# Editing a nanobody against a Pseudoalteromonas carrier domain-containing protein

The target, a carrier domain-containing protein from Pseudoalteromonas: MSLARNIENTIYQTLIEKHGEDITNTINKDESLITAGLLDSMDFITMLMNLENTFDIDIDFEDVDPVSFTAINGLVKLLSEQENA

The starting nanobody, numbered sequentially along its chain: QVQLQESGGGLVQPGGSLRLSCAASGFTSSDFLESWVRQAPGEGREWVSYISSDGRASYYARSVKGRFTIARDNVKNTLYLLMDSLKSDDTAVYYCARLDADPEEGEETLHWGQGTQVTVSS

Co-folded model of the target and the binder:
């Protein structure tokens, strides 16, 4: 399973732990998790820390749109690209 | 109505320190994600740090870890960036940005300040 898929699955597990399995049927992967109300600001940062530790990633944010970074697709893209840095 | 206003930039020598401030006014949301973002001439925007609305969790880009500290004073509704061990590569305009949770219909979700210039030069 690719790194990107593993990261996405971990994000989904965070959402399932908070909201239950039914949340997966309503997720828009391009919408900010913050503005959609799926994670509060503390939950989002805590999830970033968990992703960094789980996948051994240090993040460079050059040319990253801060809104897209808070959406599943944008976050997965950013994190999966870091292993080439 | 809503406003983010940065201050505290200036000219500093390599190895020096600065504290940036970002005063927020007019916001009504109870939860938000605040950040510092910087842009050097001819470059894209580089996101520097995030902080939770209660100020208890923070995250830093690799390039500033161990040198910069983000903090929030919820009484003054003010965001800070404490910059230590400054390098010439830190020269940029620094903006604060705020992403509101559950914005009211028709309101912008992402708000920016006007920026404050930091110049690190010998």
């Amino acid at each position: 399973m690719s790194l990107a898929r593993n990261i996405e699955n971990t994000i989904y597990q965070t959402l399932i732990e908070k909201h239950g399995e039914d949340i997966t049927n309503t997720i828009n992967k391009d919408e900010s998790l913050i503005t959609a109300g799926l994670l509060d600001s503390m939950d989002f940062i805590t999830m970033l820390m968990n992703l960094e530790n789980t996948f051994d990633i240090d993040i460079d944010f050059e040319d990253v749109d801060p809104v897209s970074f808070t959406a599943i697709n944008g976050l997965v893209k950013l994190l999966s690209e870091q292993e080439n840095a | 109505q809503v406003q983010l206003q940065e201050s505290g930039g200036g000219l500093v020598q390599p190895g020096g320190s600065l504290r940036l401030s970002c005063a927020a006014s007019g916001f009504t949301s109870s939860d938000f994600l605040e950040s510092w973002v910087r842009q050097a001439p001819g470059e894209g925007r580089e996101w520097v740090s995030y902080i939770s609305s209660d100020g208890r969790a923070s995250y830093y880009a690799r390039s500033v870890k161990g040198r910069f500290t983000i903090a929030r004073d919820n009484v003054k509704n003010t965001l800070y960036l404490l910059m230590d061990s400054l390098k010439s590569d830190d020269t940029a305009v620094y903006y604060c940005a705020r992403l509101d949770a559950d914005p009211e219909e028709g309101e912008e979700t992402l708000h920016w300040g006007q920026g404050t210039q930091v110049t690190v030069s010998s």

All structures and binding changes described here came from a model's predictions of each interface, not from measurements.

## E108S

The E108S form of the binder was predicted to grip the target more tightly. Neither glutamate nor serine at this CDR3 position made a lasting contact, and the binder's P103 stopped resting on target T35, so the contacts did not explain the gain. Removing a negative charge may have suited this acidic target. The variant became the working design.

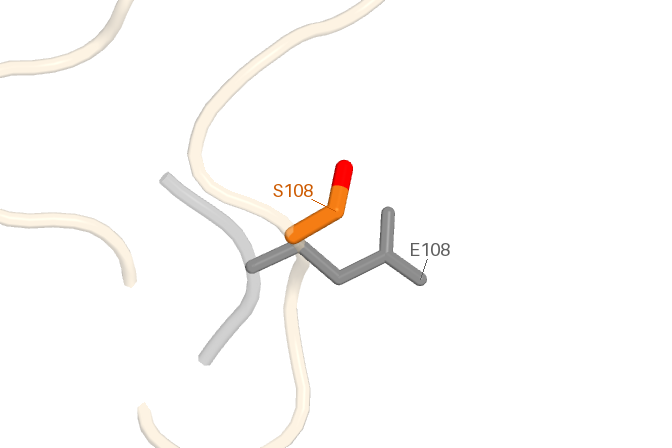
Close-up of E108S, old side chain gray and new one orange, with no target residue (blue in other views) near enough to draw. Only one of the repeated predictions is pictured each time, with dashes for its possible hydrogen bonds; the text goes by what most predictions agree on, which may be fewer bonds.

## S53R+L110G

With S53R+L110G, predicted binding deteriorated sharply versus the working design. In CDR2, arginine kept the backbone hydrogen bond to target S41 but lost the one made by the serine side chain. In CDR3, glycine gave up leucine's packing on target P66. The binder shifted, and its R62 lost a salt bridge to target D60. Either edit could have been responsible, and neither was kept.

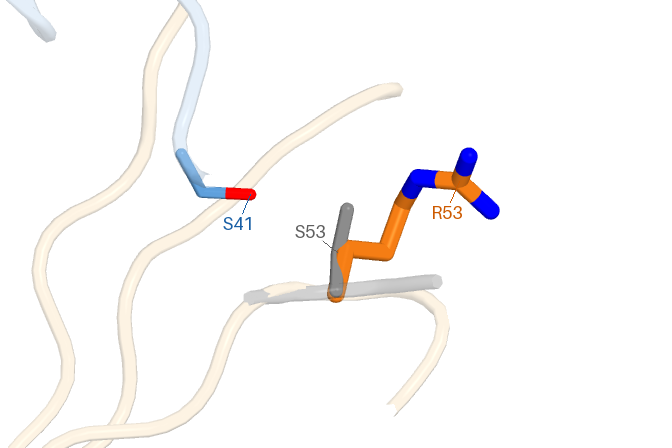
Close-up of S53R with target S41.

## D31T

Against the working design, D31T was predicted to lose heavily on binding. The CDR1 aspartate had lain against target D40 and hydrogen-bonded to both the backbone and side chain of target S41. Threonine kept only the D40 contact. It may have been too short and branched to offer anything in exchange for those bonds, and the edit was dropped.

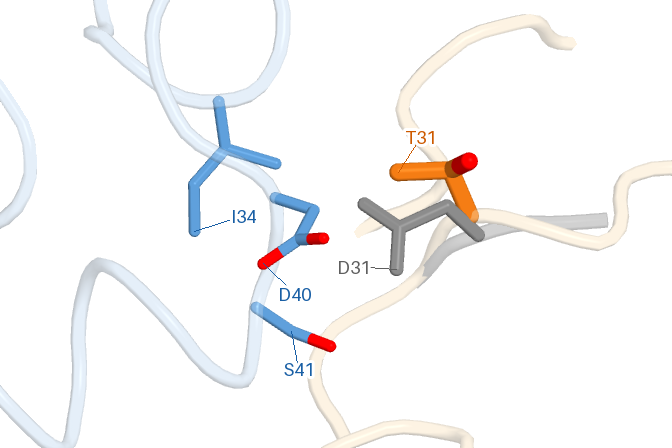
Close-up of D31T with target I34, D40 and S41.

## A101H

Once A101H was introduced, the modelled binder held the target more loosely. The small CDR3 alanine had only grazed target I34 and T35, whereas histidine settled against target G37. The binder's L99 gained contact with target T35, but its R45 lost a backbone hydrogen bond to target D63. The larger ring may have nudged the binder out of place. Alanine stayed.

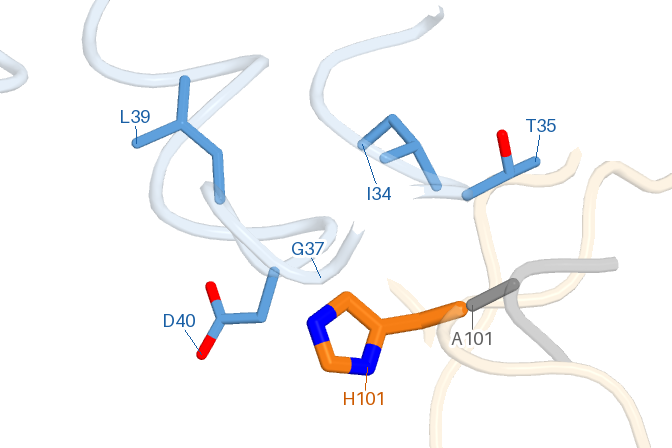
Close-up of A101H with target I34, T35, G37, L39 and D40.

## Y59V+E105R

The Y59V+E105R form was computed to grip the target more tightly. In CDR2, tyrosine had touched target L48, M49, I59 and F61 and hydrogen-bonded to target E52. Valine instead made compact hydrophobic contact with I45 and L48 on a target helix, while the binder's Y50 and D54 gained contacts with target P66 and M42, respectively.

Position 105 in CDR3 had no stable partner before or after. The smaller valine may have let CDR2 settle closer, or arginine may have complemented the target's negative charge, but the two effects were not separated. Both edits joined E108S in the working design.

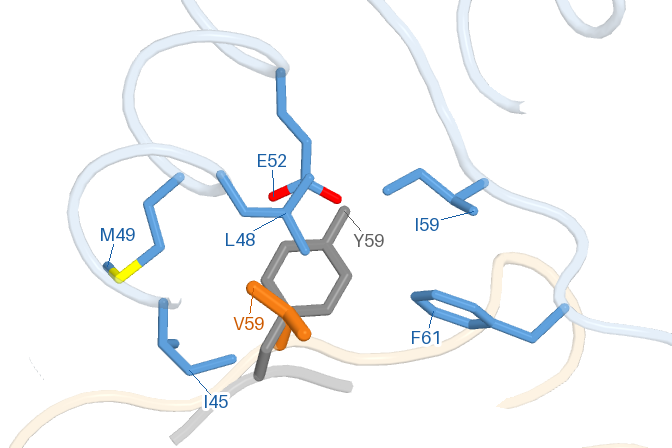
Close-up of Y59V with target I45, L48, M49, E52, I59 and F61.

## F32T+A101I

With F32T+A101I, predicted binding fell below that of the working design. Position 32 in CDR1 kept its backbone hydrogen bond to target S41, and isoleucine in CDR3 leaned on target I34 as alanine had. Elsewhere, the binder's L33 lost contact with target I34 and its P103 with target G37, suggesting an indirect disturbance of the loops. Both edits were discarded.

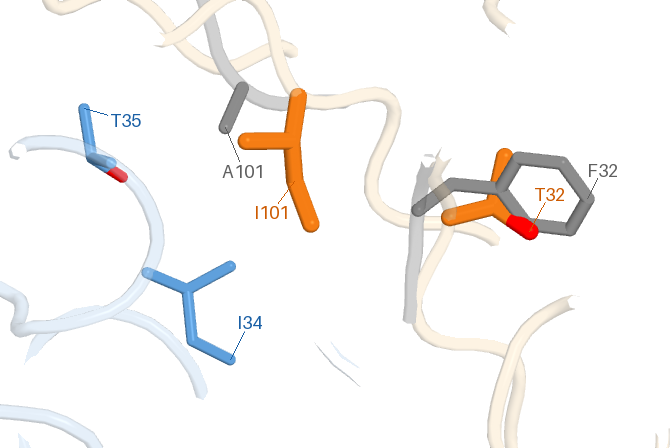
Close-up of F32T+A101I with target I34 and T35.

## L33F+S108M

Against the working design, L33F+S108M was expected to lose on binding. In CDR1, phenylalanine kept leucine's contacts with target I34 and I45 and added S41, F44 and T70. In CDR3, methionine spread across target I34, T35 and V67 but gave up a hydrogen bond that serine had by then formed with T35. Touching more of the target evidently did not ensure a better fit, and the pair was left behind.

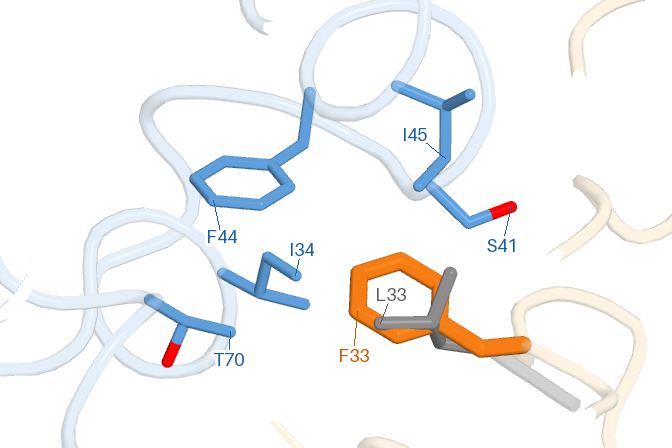
Close-up of L33F with target I34, S41, F44, I45 and T70.

## F32L

Once F32L was in place, the binder was predicted to bind more loosely. This CDR1 residue reached target S41 through its backbone, and that hydrogen bond survived, so the contacts offered no explanation. The aromatic ring may have supported the loop's shape, which would also fit the earlier result with F32T+A101I. Phenylalanine was retained.

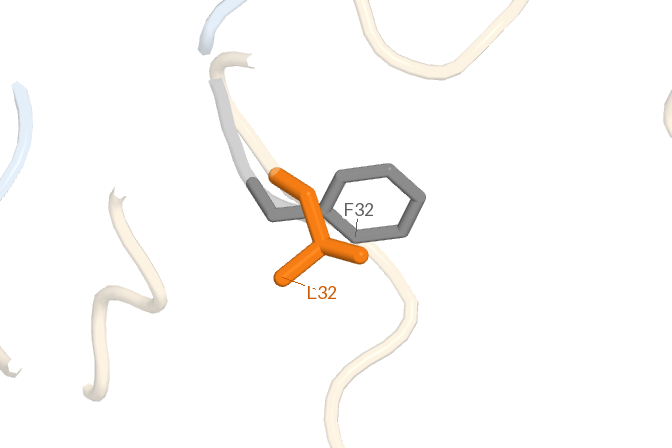
Close-up of F32L, with no target residue near enough to draw.

## L33N+Y50W

The L33N+Y50W form was predicted to grip the target far less tightly. L33 in CDR1 had covered target I34 and I45, and Y50 in CDR2 had rested on target F61, P66 and F69. The variant could not be placed reliably, leaving its contacts unknown. A polar asparagine on a hydrophobic patch and an oversized tryptophan were both plausible causes. Neither edit went forward.

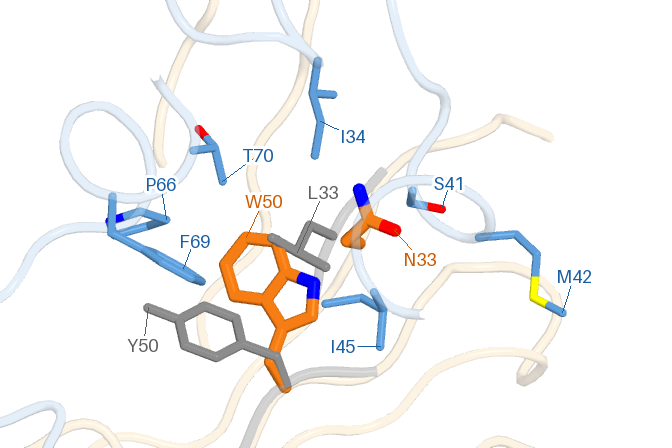
Close-up of L33N+Y50W laid onto the earlier design's pose, with target residues including I34, I45, P66 and F69.

## T109Y

With T109Y, computed binding improved over the working design. The CDR3 threonine no longer had a persistent contact, whereas tyrosine reached target T35. The binder's L99 also gained packing on target I34 and T35, and its L110 on target D65. The longer aromatic side chain may have helped seat the loop, outweighing losses that included the hydrogen bond from binder S108 to target T35. T109Y entered the working design.

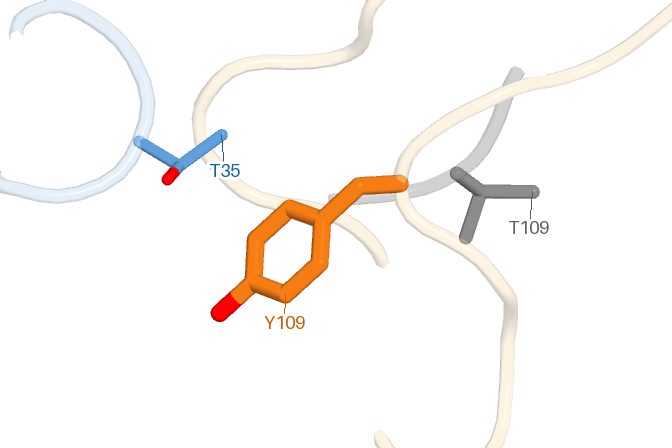
Close-up of T109Y with target T35.

## S58W

Against the working design, S58W lost by a wide margin in predicted binding. Like serine, tryptophan at this CDR2 position only brushed target I45 and M49. Meanwhile, the binder's framework W47 lost its backbone hydrogen bond with target E62, and its R45 formed bonds with target D63. The added bulk seemed to rearrange the interface without adding useful packing of its own, and the edit was rejected.

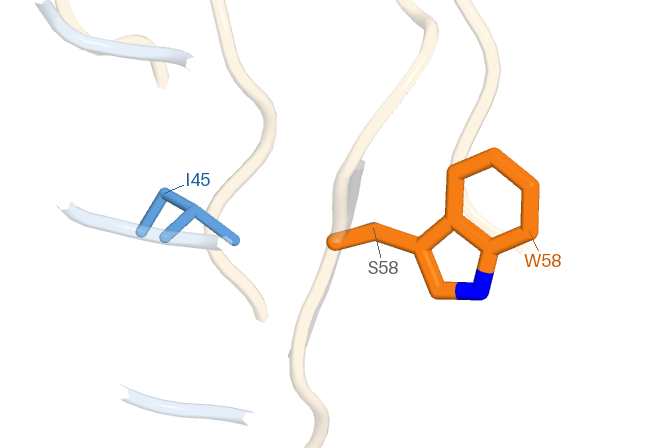
Close-up of S58W with target I45.

## S58T+V59Y

Once S58T+V59Y was introduced into CDR2, the modelled binder held the target much more loosely. Threonine scarcely met target I45 and M49, while the restored tyrosine recovered its broad contacts and its hydrogen bond to target E52. However, binder Y50 left target P66, and binder W47 lost its backbone bond with target E62. Extra bulk here may have kept those residues from settling. The working design was unchanged.

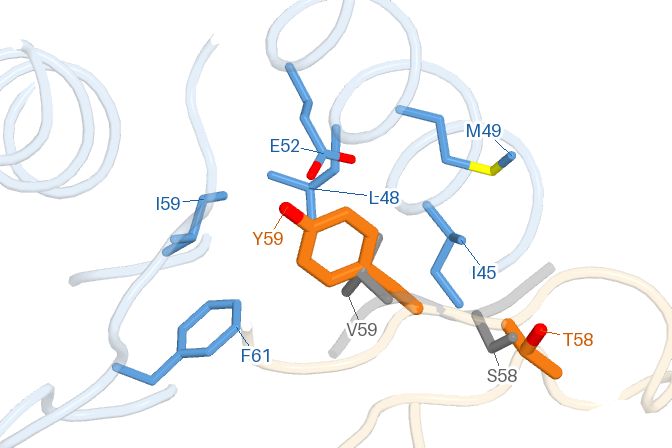
Close-up of S58T+V59Y with target I45, L48, M49, E52, I59 and F61.

## S58T+L110K

The S58T+L110K form was expected to grip the target far less tightly. S58 in CDR2 had made only glancing contact, while L110 in CDR3 had lain against target D65 and P66. No dependable pose emerged for the variant. Lysine may have replaced leucine's hydrophobic packing poorly despite the nearby aspartate, though S58T could also have contributed. Both edits were set aside.

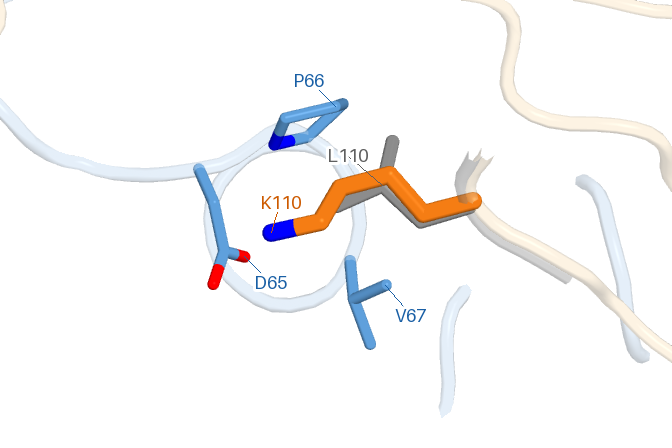
Close-up of L110K laid onto the earlier design's pose, with target D65, P66 and V67.

## L33I

With L33I, predicted binding deteriorated steeply versus the working design. Both isomers at this CDR1 position touched target I34, S41 and I45, so the local contacts did not explain the drop. Farther away, binder W47 lost its backbone bond with target E62 and its packing on D63 and D65. Branching closer to the backbone may have altered how the whole binder sat. Leucine stayed.

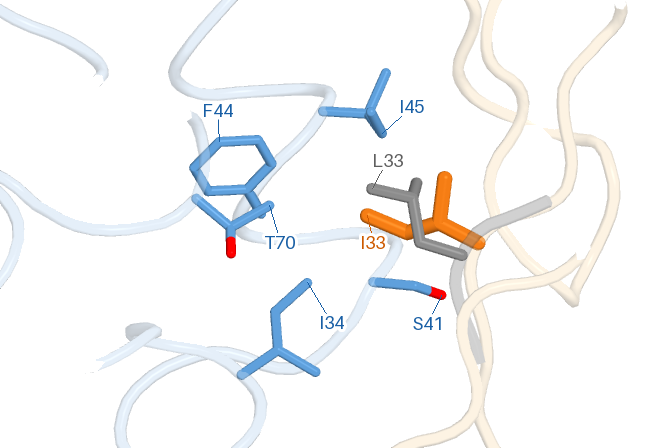
Close-up of L33I with target I34, S41, F44, I45 and T70.

## R56K

Against the working design, R56K roughly tied on predicted binding. Both arginine and lysine at this CDR2 position lay against target M42. Each has a long hydrocarbon stem and a positive tip, which probably made them interchangeable beside methionine. The working design kept arginine.

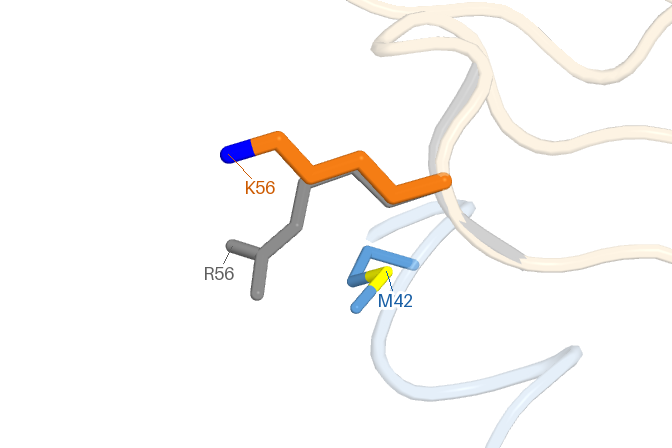
Close-up of R56K with target M42.

## S58T

Once S58T was made alone, the binder was computed to bind more loosely. This CDR2 position still only skimmed target I45 and M49, but binder V59 lost contact with target F61, and binder L99 with target I34 and T35. Even one extra methyl group apparently disturbed the fit. The loss was smaller than in either pair containing S58T, suggesting that V59Y and L110K had each added harm. Serine was retained.

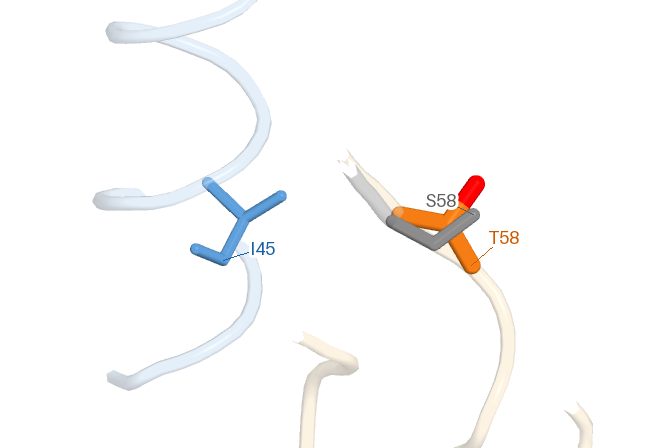
Close-up of S58T with target I45.

## D31M

The D31M form was predicted to grip the target about as tightly as the working design. In CDR1, methionine gave up aspartate's hydrogen bonds to target S41, kept contact with target D40 and reached target I34. That hydrophobic contact may have supplied the compensation that threonine lacked, so the hydrogen bonds appeared to be replaceable. With no clear gain, aspartate stayed.

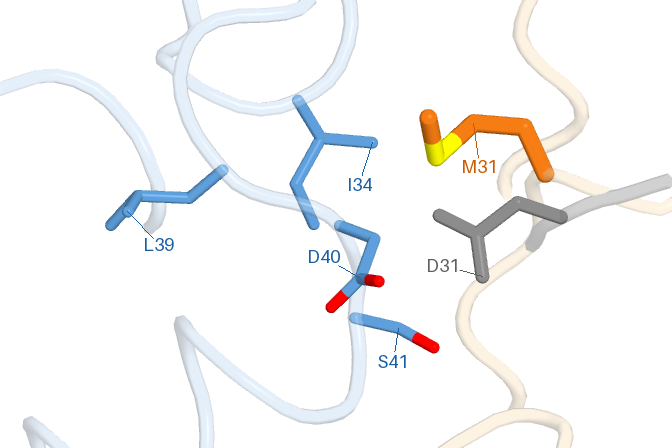
Close-up of D31M with target I34, L39, D40 and S41.

## The final design

The best design carried Y59V+E105R+E108S+T109Y. It had a confidently modelled interface and was predicted to bind far better than the starting nanobody.

Its sequence: QVQLQESGGGLVQPGGSLRLSCAASGFTSSDFLESWVRQAPGEGREWVSYISSDGRASVYARSVKGRFTIARDNVKNTLYLLMDSLKSDDTAVYYCARLDADPERGESYLHWGQGTQVTVSS

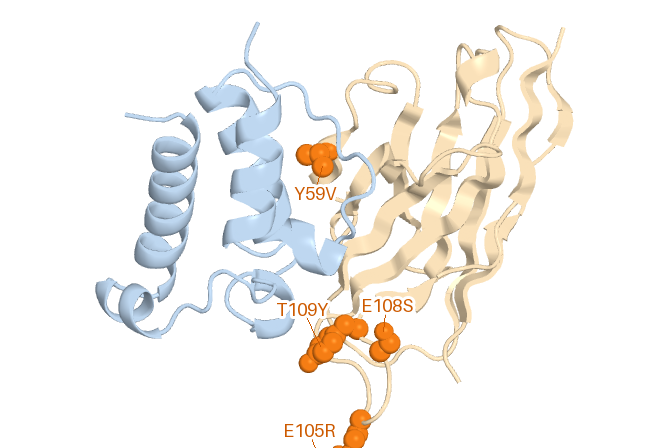
The whole final complex, with the target pale blue, the binder pale orange and the side chains of Y59V+E105R+E108S+T109Y as orange spheres.

## What this target wants from a binder

The predictions favored closely fitted hydrophobic packing at the center of the interface. The binder supplied leucine at 33 against target I34 and I45, aromatic W47 and Y50 against target F61 and P66, and a compact valine at 59 against target I45, L48 and F61. In CDR3, L99 and the long aromatic Y109 covered target T35, while L110 met target D65 and P66.

Polar contacts surrounded this core. The binder's D31, S53 and F32 backbone hydrogen-bonded to target S41, although methionine served about as well at 31. Binder R62 and K65, never edited, formed salt bridges with the target's acidic patch of E52, D58 and D60, and either arginine or lysine at 56 suited target M42. Variants that removed glutamates from CDR3 were also favored, possibly through overall charge.

The predictions disfavored enlarging the binder's S58 or replacing its F32, as well as threonine at 31, isoleucine at 33 and histidine at 101. Variants that replaced Y50, S53 or L110 also fared poorly, though those edits were only tried in pairs. Extra contacts alone were a poor guide, because a side chain that touched more of the target could still belong to a design with weaker predicted binding.